# Mutations in a minibinder designed against thioredoxin

The target was a thioredoxin from Pentapetalae, a group of flowering plants. Its site combined hydrophobic helix surfaces with neighbouring strands and loops. All structures here were computed, so every effect on binding is a prediction and none was measured.

Target sequence: MQKKKTAEEIQELVRGERTVPLILDFYATWCGPCILMAQELEMLAVEYERNAMIVKVDTDDEYEFARDMQVRGLPTLFFISPDPSKDAIRTEGLIPIEMMRDILNNDM

Starting binder, 73 residues: MEEEAKEFFRRIRELAEEDEEAARRLFEEWYRRFRRESPLTILDLDELAKEAGLDLDIFKRFMIAALRLRFIR

Backbone model:
């Protein structure tokens, strides 16, 4: 299970030197589908233990950051490559775990 | 909206057999409009693509292309 982080901590991760993809999971405790996404992200965290960094963002705690990132539906995931020349990938709502694997394996 | 999406995926299946790049561009244009107008999630669309007979590898590649955004921080 990945720990939630503040907007400042996340911005440092995004701008800093990383060797692995970063996944941001924007969620809220009242959001039913977010619970299902969290379960899939737990499986992904084990599978990609040293090959991806998964960070949770509580949108009630970090509402300004979520607004700045234009998060409207929950859950919202951002997949951010360590290579700054690569586009990020943004998803809203539930997605198949196989799609998350494809993103991490082929597009980061 | 579900039947509309399935009909579109059948069209993509047929087009991709002849010109995959054209199919991908059409898929991207379609999804940008569709996501604003429909409550269906990507998980829902994955299931509808299966029902429409669209190759799931094609669906995933085209969807991922449609989800790219320039991340400026």
């Amino acid at each position: 299970m990945q720990k939630k982080k503040t907007a400042e901590e996340i911005q440092e991760l995004v701008r800093g030197e990383r060797t692995v993809p970063l996944i941001l999971d924007f969620y809220a405790t009242w959001c039913g589908p977010c619970i299902l996404m969290a379960q899939e992200l737990e499986m992904l965290a084990v599978e990609y233990e040293r090959n991806a960094m998964i960070v949770k963002v509580d949108t009630d705690d970090e509402y300004e950051f979520a607004r700045d990132m234009q998060v409207r539906g929950l859950p919202t995931l951002f997949f951010i490559s360590p290579d700054p020349s690569k586009d990020a990938i943004r998803t809203e709502g539930l997605i198949p775990i196989e799609m998350m694997r494809d993103i991490l394996n082929n597009d980061m | 909206m579900e039947e509309e999406a399935k009909e579109f995926f059948r069209r993509i299946r047929e087009l991709a057999e002849e010109d995959e790049e054209a199919a991908r561009r059409l898929f991207e244009e379609w999804y940008r409009r569709f996501r604003r107008e429909s409550p269906l999630t990507i998980l829902d669309l994955d299931e509808l693509a299966k029902e429409a007979g669209l190759d799931l590898d094609i669906f995933k590649r085209f969807m991922i292309a449609a989800l790219r955004l320039r991340f400026i921080r």

The starting binder's third helix lay against target Leu94, Ile95 and Pro96, its fourth helix covered Met99 and Ile103, and its tail ran past Ala88 and Arg90 toward Val14. Each mutant was made from and compared with the reference, the best design up to that point. Mutated positions always belong to the binder.

## 1. Leucine 43 to glutamine, isoleucine 64 to asparagine

Leucine 43 to glutamine with isoleucine 64 to asparagine gave a far looser predicted hold on the target. Leu43 had rested on target Leu94, Ile95 and Pro96, and Ile64 on Met99 and Ile103. The mutant could not be placed reliably. Polar amides plausibly suited these hydrophobic patches poorly, but their effects were not separable.

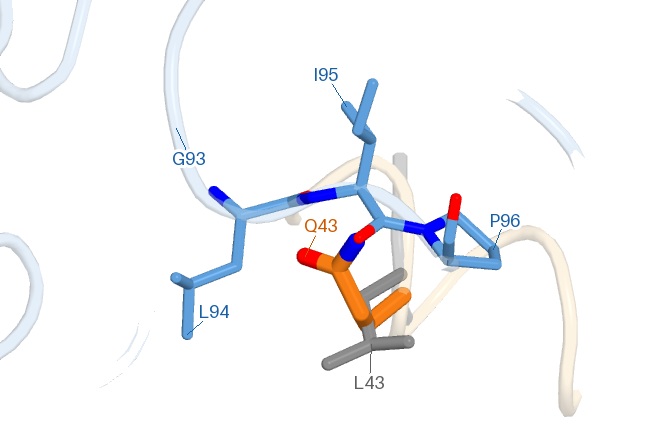
Leucine 43 to glutamine, overlaid on the earlier pose near target Leu94, Ile95 and Pro96, with the old side chain gray, the new one orange and target residues blue. Each close-up shows one of several predicted models, with close polar atoms joined by dashes; the discussion ignores those that don't recur across predictions.

## 2. Threonine 41 to valine

Introduced into the reference, threonine 41 to valine greatly loosened predicted binding. Thr41, in the loop before the third helix, had only grazed target Leu94, yet no dependable pose emerged. That marginal contact did not explain the loss; the hydroxyl may have stabilized the start of the helix.

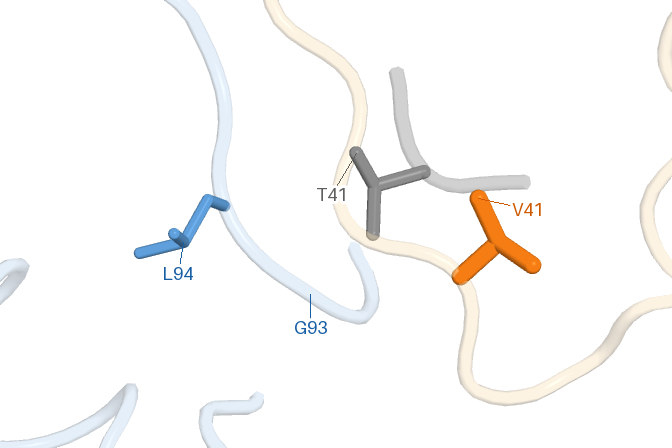
Threonine 41 to valine, overlaid on the earlier pose beside target Gly93 and Leu94.

## 3. Leucine 43 to alanine

The leucine 43 to alanine mutant was predicted to bind less strongly. Alanine kept the backbone hydrogen bond to target Leu94 and the packing on Leu94 and Pro96, but no longer reached Ile95. Binder Lys60 also left target Met99. A methyl group was probably too small to fill the patch.

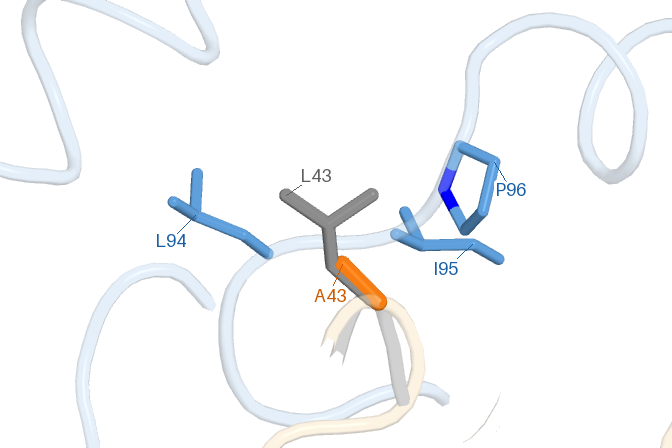
Leucine 43 to alanine, with target Leu94, Ile95 and Pro96.

## 4. Isoleucine 72 to arginine

Carrying isoleucine 72 to arginine, the binder formed a stronger modelled interaction, and this mutant became the reference. Neither side chain at this tail position touched the target consistently, so contacts did not account for the gain. A charged residue may simply have suited a solvent-facing position.

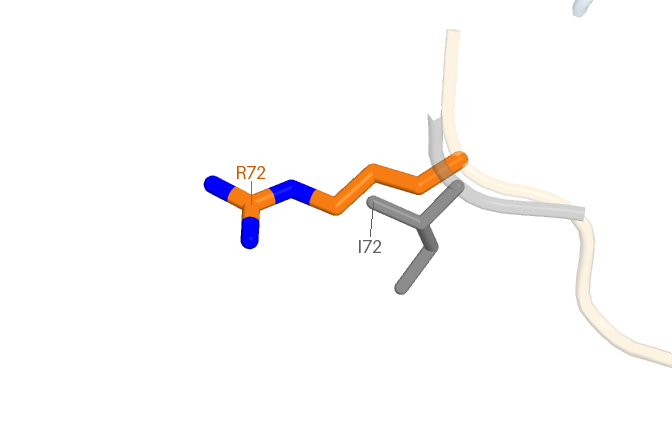
Isoleucine 72 to arginine, with no target residue close enough to be drawn.

## 5. Arginine 73 to histidine

The arginine 73 to histidine mutant was expected to bind more weakly. The terminal arginine, though near the like charge of target Arg18, had packed on Val14 and Pro84 and hydrogen-bonded to the Ser81 backbone. Histidine retained only Val14, perhaps for lack of reach.

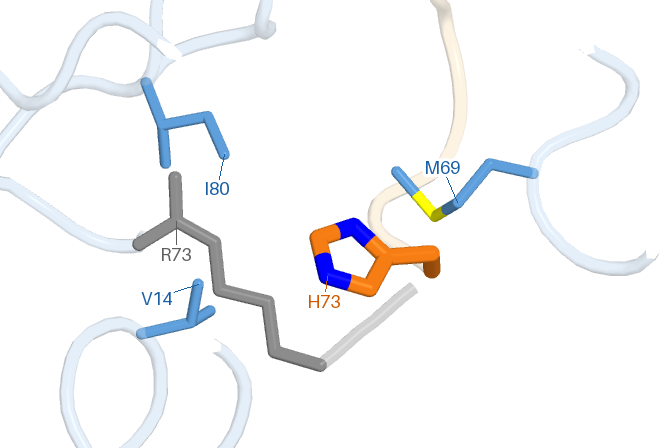
Arginine 73 to histidine, with the old binder overlaid on the new pose near target Val14, Met69 and Ile80.

## 6. Leucine 43 to lysine, arginine 68 to phenylalanine

With leucine 43 to lysine and arginine 68 to phenylalanine, the computed hold was far looser, and the pose was uncertain. Lysine brought charge to the hydrophobic patch around target Ile95. Phenylalanine could not reproduce the salt bridge to target Asp107 made by Arg68, which had also rested on Asp87. Either could have been responsible.

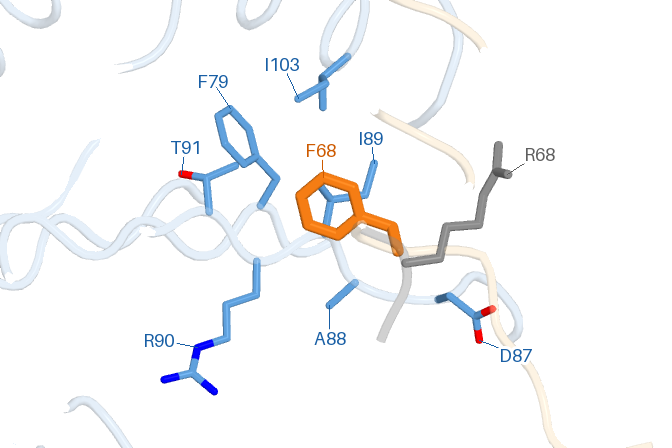
Arginine 68 to phenylalanine, overlaid on the earlier pose near target Asp87, Ile89 and Ile103.

## 7. Leucine 67 to alanine

Leucine 67 to alanine, at the end of the fourth helix, sharply loosened modelled binding. The backbone hydrogen bond to target Arg90 survived, but binder Phe59 lost target Met99, and binder Arg35 came near the similarly charged target Arg72. The leucine side chain may have helped seat the helix.

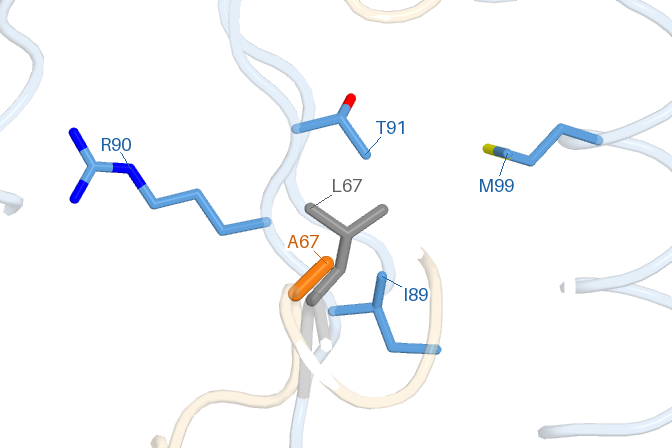
Leucine 67 to alanine, with target Ile89, Arg90, Thr91 and Met99.

## 8. Leucine 43 to glutamine, methionine 63 to phenylalanine

The mutant combining leucine 43 to glutamine and methionine 63 to phenylalanine was predicted to bind much less strongly. It had no reliable pose. Glutamine again put a polar group at the target Ile95 patch, while a rigid ring replaced the flexible Met63 on target Met99. Neither mutation was tested alone.

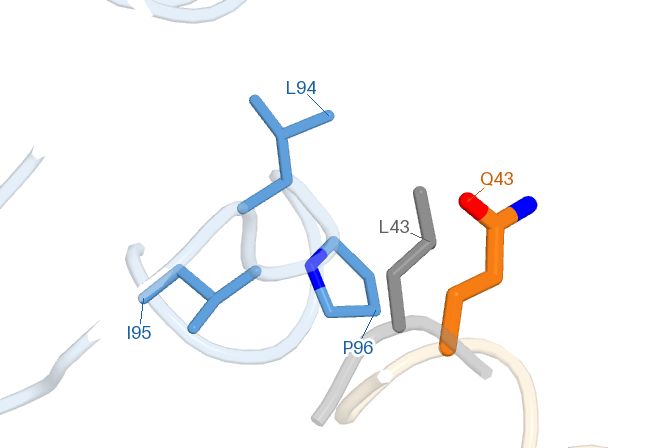
Leucine 43 to glutamine, with target Leu94, Ile95 and Pro96.

## 9. Isoleucine 42 to tryptophan

With isoleucine 42 to tryptophan, the predicted interaction was much weaker than that of the reference. Ile42, in the third helix, had nestled against target Ile95 and Met99. The mutant's placement was uncertain, suggesting that the indole was too bulky for this space.

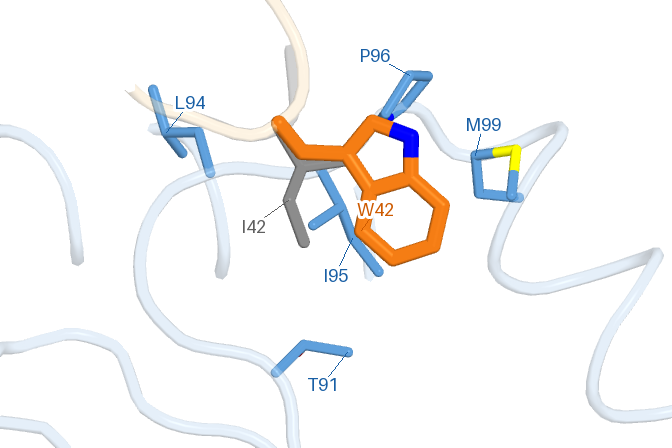
Isoleucine 42 to tryptophan, with target Thr91, Ile95 and Met99.

## 10. Leucine 43 to aspartate

The leucine 43 to aspartate mutant was expected to bind less tightly. Aspartate kept the backbone hydrogen bond to target Leu94 and still touched Leu94, Ile95 and Pro96. With contacts unchanged, a likely cost was stripping water from a carboxylate against a nonpolar surface.

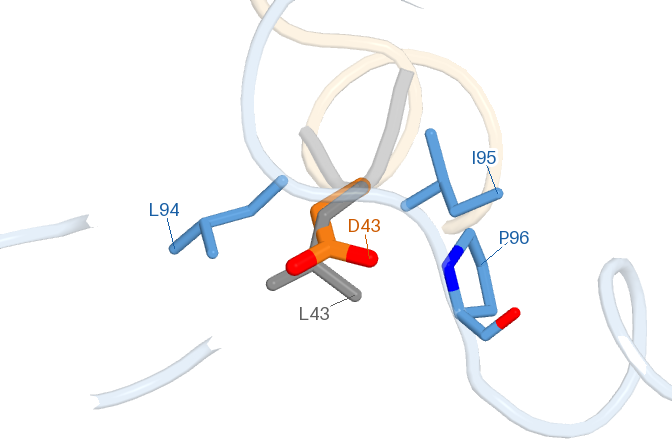
Leucine 43 to aspartate, with target Leu94, Ile95 and Pro96.

## 11. Isoleucine 64 to leucine

Isoleucine 64 to leucine left the modelled hold far looser. Leucine still met target Met99 and Ile103, but binder Phe59 and Lys60 both lost Met99. Moving the side-chain branch may have shifted the fourth helix, implying that shape mattered as well as hydrophobicity.

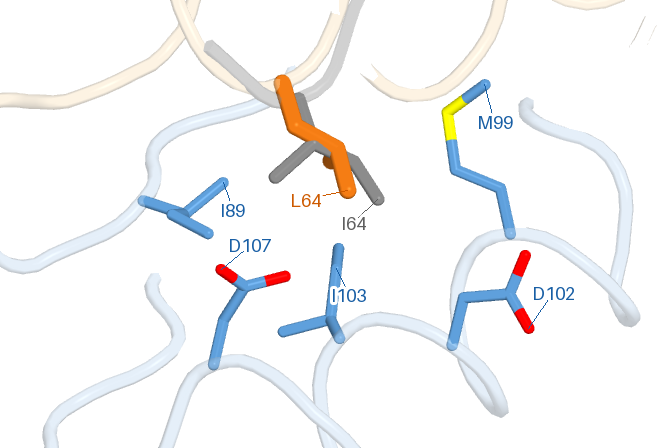
Leucine 64 in place of isoleucine, with target Ile89, Met99 and Ile103.

## 12. Leucine 69 to tyrosine

Leucine 69 to tyrosine roughly preserved predicted binding, and the reference stayed unchanged. Like leucine, tyrosine packed on target Phe78 and Arg90 and formed a backbone hydrogen bond with Ala88. Binder Phe71 traded target Val14 for Phe78. This tail position apparently had room for a ring but gained nothing from it.

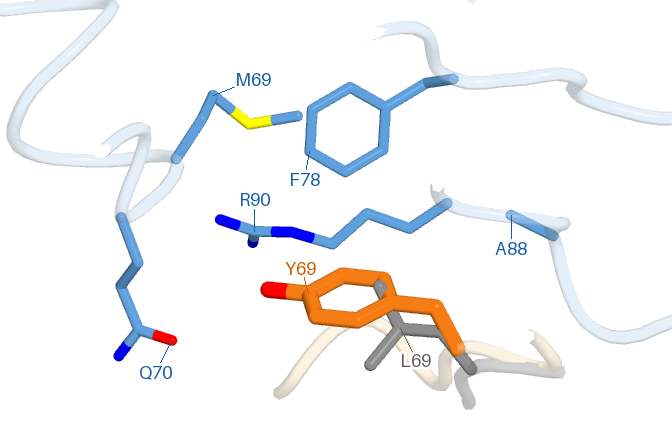
Leucine 69 to tyrosine, with target Phe78, Ala88 and Arg90.

## 13. Lysine 60 to glutamate

The lysine 60 to glutamate mutant was computed to bind far less strongly. Lys60, in the fourth helix, had packed on target Met99 and formed a salt bridge with Asp102. Glutamate lost both and set a negative charge near Asp102, while binder Phe59 also left Met99. Repulsion probably contributed.

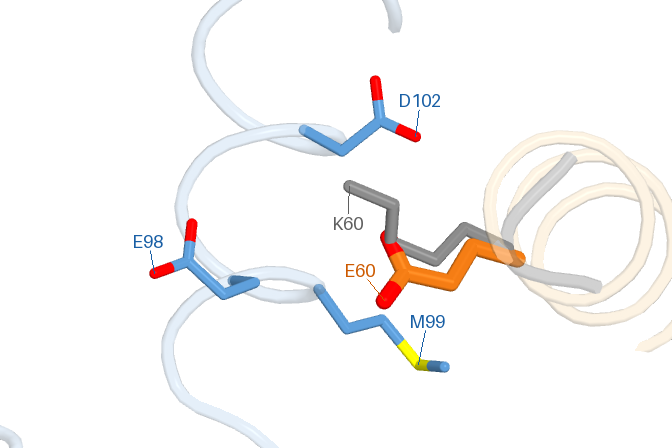
Lysine 60 to glutamate, with target Glu98, Met99 and Asp102.

## 14. Isoleucine 64 to histidine

Carrying isoleucine 64 to histidine, the binder had a much weaker predicted interaction. No trustworthy pose was obtained. A flat, polar imidazole was presumably a poor substitute for the branched hydrocarbon that had fitted against target Met99 and Ile103.

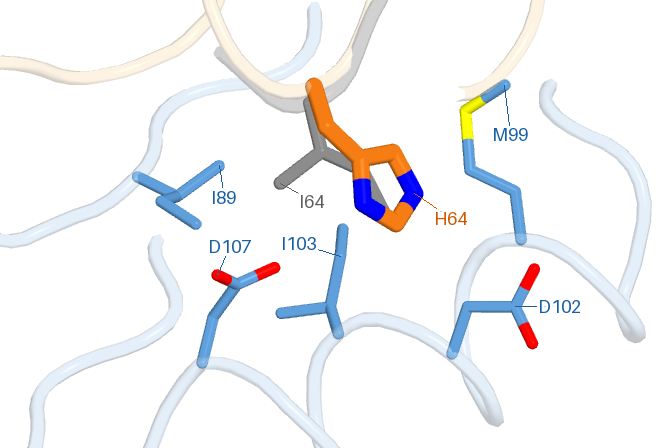
Isoleucine 64 to histidine, with target Met99, Asp102 and Ile103.

## 15. Lysine 60 to tyrosine

The lysine 60 to tyrosine mutant was expected to bind more tightly, and it became the reference. Tyrosine gave up the salt bridge to target Asp102 and lay across Pro96 and Met99. Binder Leu43 lost target Ile95 and its hydrogen bond to Leu94, and binder Asp46 left Pro96. Aromatic packing apparently outweighed these losses.

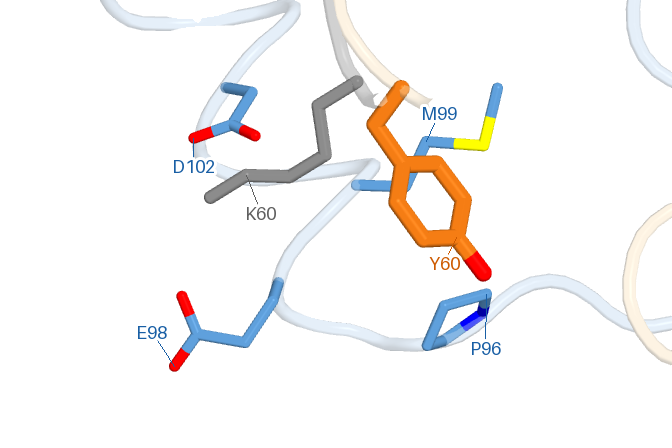
Lysine 60 to tyrosine, with target Pro96, Glu98, Met99 and Asp102.

## 16. Leucine 43 to tyrosine

Leucine 43 to tyrosine made the predicted hold looser. Tyrosine restored the contact with target Ile95 and the backbone hydrogen bond to Leu94, and binder Leu69 regained target Phe78. However, binder Tyr60 lost target Pro96, suggesting that the two rings competed for the same surface.

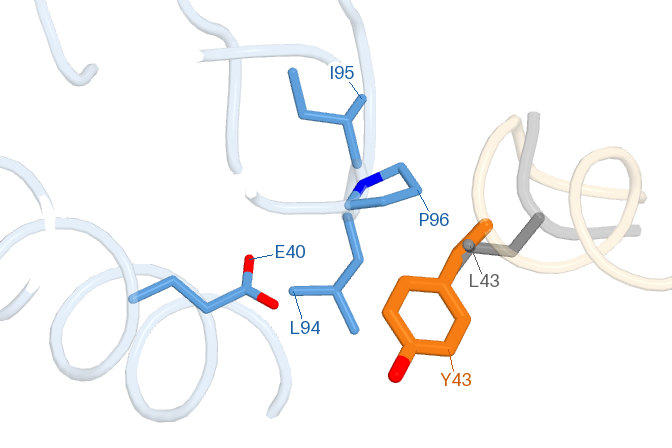
Leucine 43 to tyrosine, with target Glu40, Leu94, Ile95 and Pro96.

## 17. Leucine 69 to isoleucine, arginine 73 to methionine

Together, leucine 69 to isoleucine and arginine 73 to methionine tightened modelled binding, and both passed into the reference. Ile69 kept the contacts with target Ala88 and Arg90 and added Phe78. Arg73 had rested on target Pro84, near the positive Arg18, whereas Met73 settled against Gln11, Val14, Phe65 and Met69. Better hydrophobic packing was a plausible cause, though neither mutation could be credited alone.

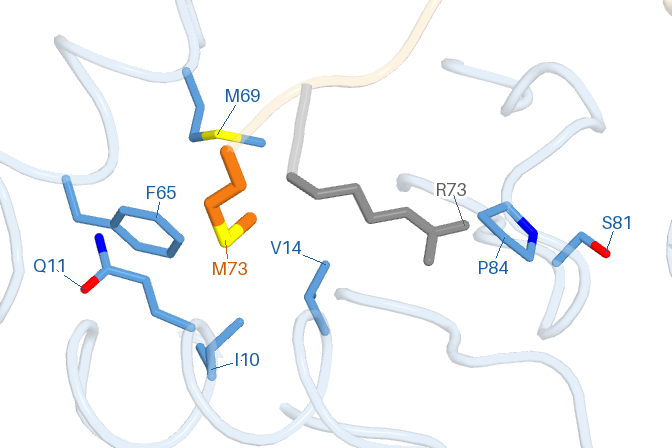
Arginine 73 to methionine, with target Gln11, Val14, Phe65 and Met69.

## 18. Methionine 73 to glutamate

The methionine 73 to glutamate mutant was predicted to bind less strongly. Glutamate abandoned target Gln11, Val14, Phe65 and Met69 and found no lasting partner. Its carboxylate probably favored water over this largely nonpolar pocket.

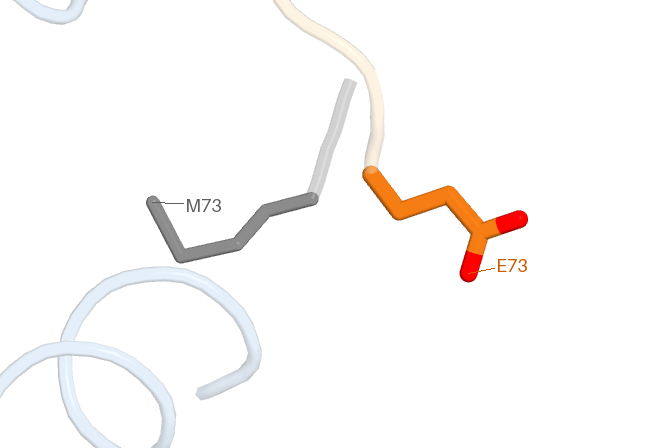
Methionine 73 to glutamate, with the old binder overlaid on the new pose and no target residue close enough to be drawn.

## 19. Isoleucine 42 to tyrosine, arginine 68 to lysine

With isoleucine 42 to tyrosine and arginine 68 to lysine, the computed interaction was far weaker. Lys68 kept the contact with target Asp87 and the salt bridge to Asp107. Tyr42 retained target Ile95 but left Met99 for Thr91, Glu92 and Gly93, hydrogen-bonding to the Glu92 backbone. Binder Asp57 also approached the like charge of target Asp102. The ring may have displaced the binder, but the mutations were not separated.

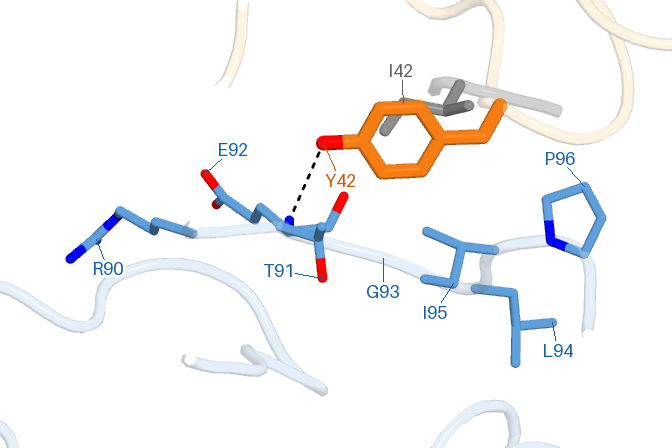
Isoleucine 42 to tyrosine, with target Thr91, Glu92, Gly93 and Ile95.

## What the predictions favored

The best design was mutant 17, carrying Tyr60, Ile69, Arg72 and Met73. It had a confidently modelled interface and was predicted to bind far better than the starting binder.

Final sequence: MEEEAKEFFRRIRELAEEDEEAARRLFEEWYRRFRRESPLTILDLDELAKEAGLDLDIFYRFMIAALRIRFRM

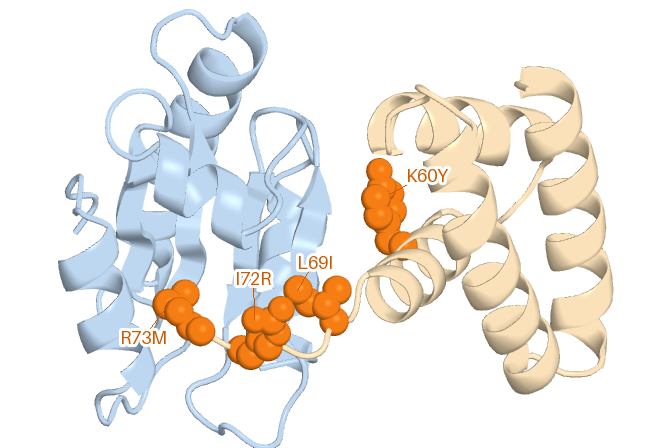
The final complex, with the target pale blue, the binder pale orange and side chains that differ from the start shown as orange spheres.

The predictions favored closely fitted hydrophobic residues around target Leu94, Ile95, Pro96, Met99 and Ile103. Binder Ile42, Leu43 and Ile64 supplied these and outperformed every replacement tried, even leucine at 64. Position 60 did best with an aromatic ring on target Pro96 and Met99, its salt bridge proving dispensable.

Further along, the models retained backbone hydrogen bonds from binder Leu67 and Ile69 to target Arg90 and Ala88, and a positive residue at 68 facing target Asp107. Position 69 accepted aliphatic or aromatic side chains. Binder Phe71 and Met73 covered the nonpolar surface around target Val14 and Met69, while arginine was preferred to isoleucine at 72.

The predictions disfavored mutants with large rings at 42, small, polar or aromatic residues at 43, polar residues at 64, and negative charge at 60 or 73. They also argued for keeping Thr41 and Leu67, whose side chains mattered more than their direct contacts suggested.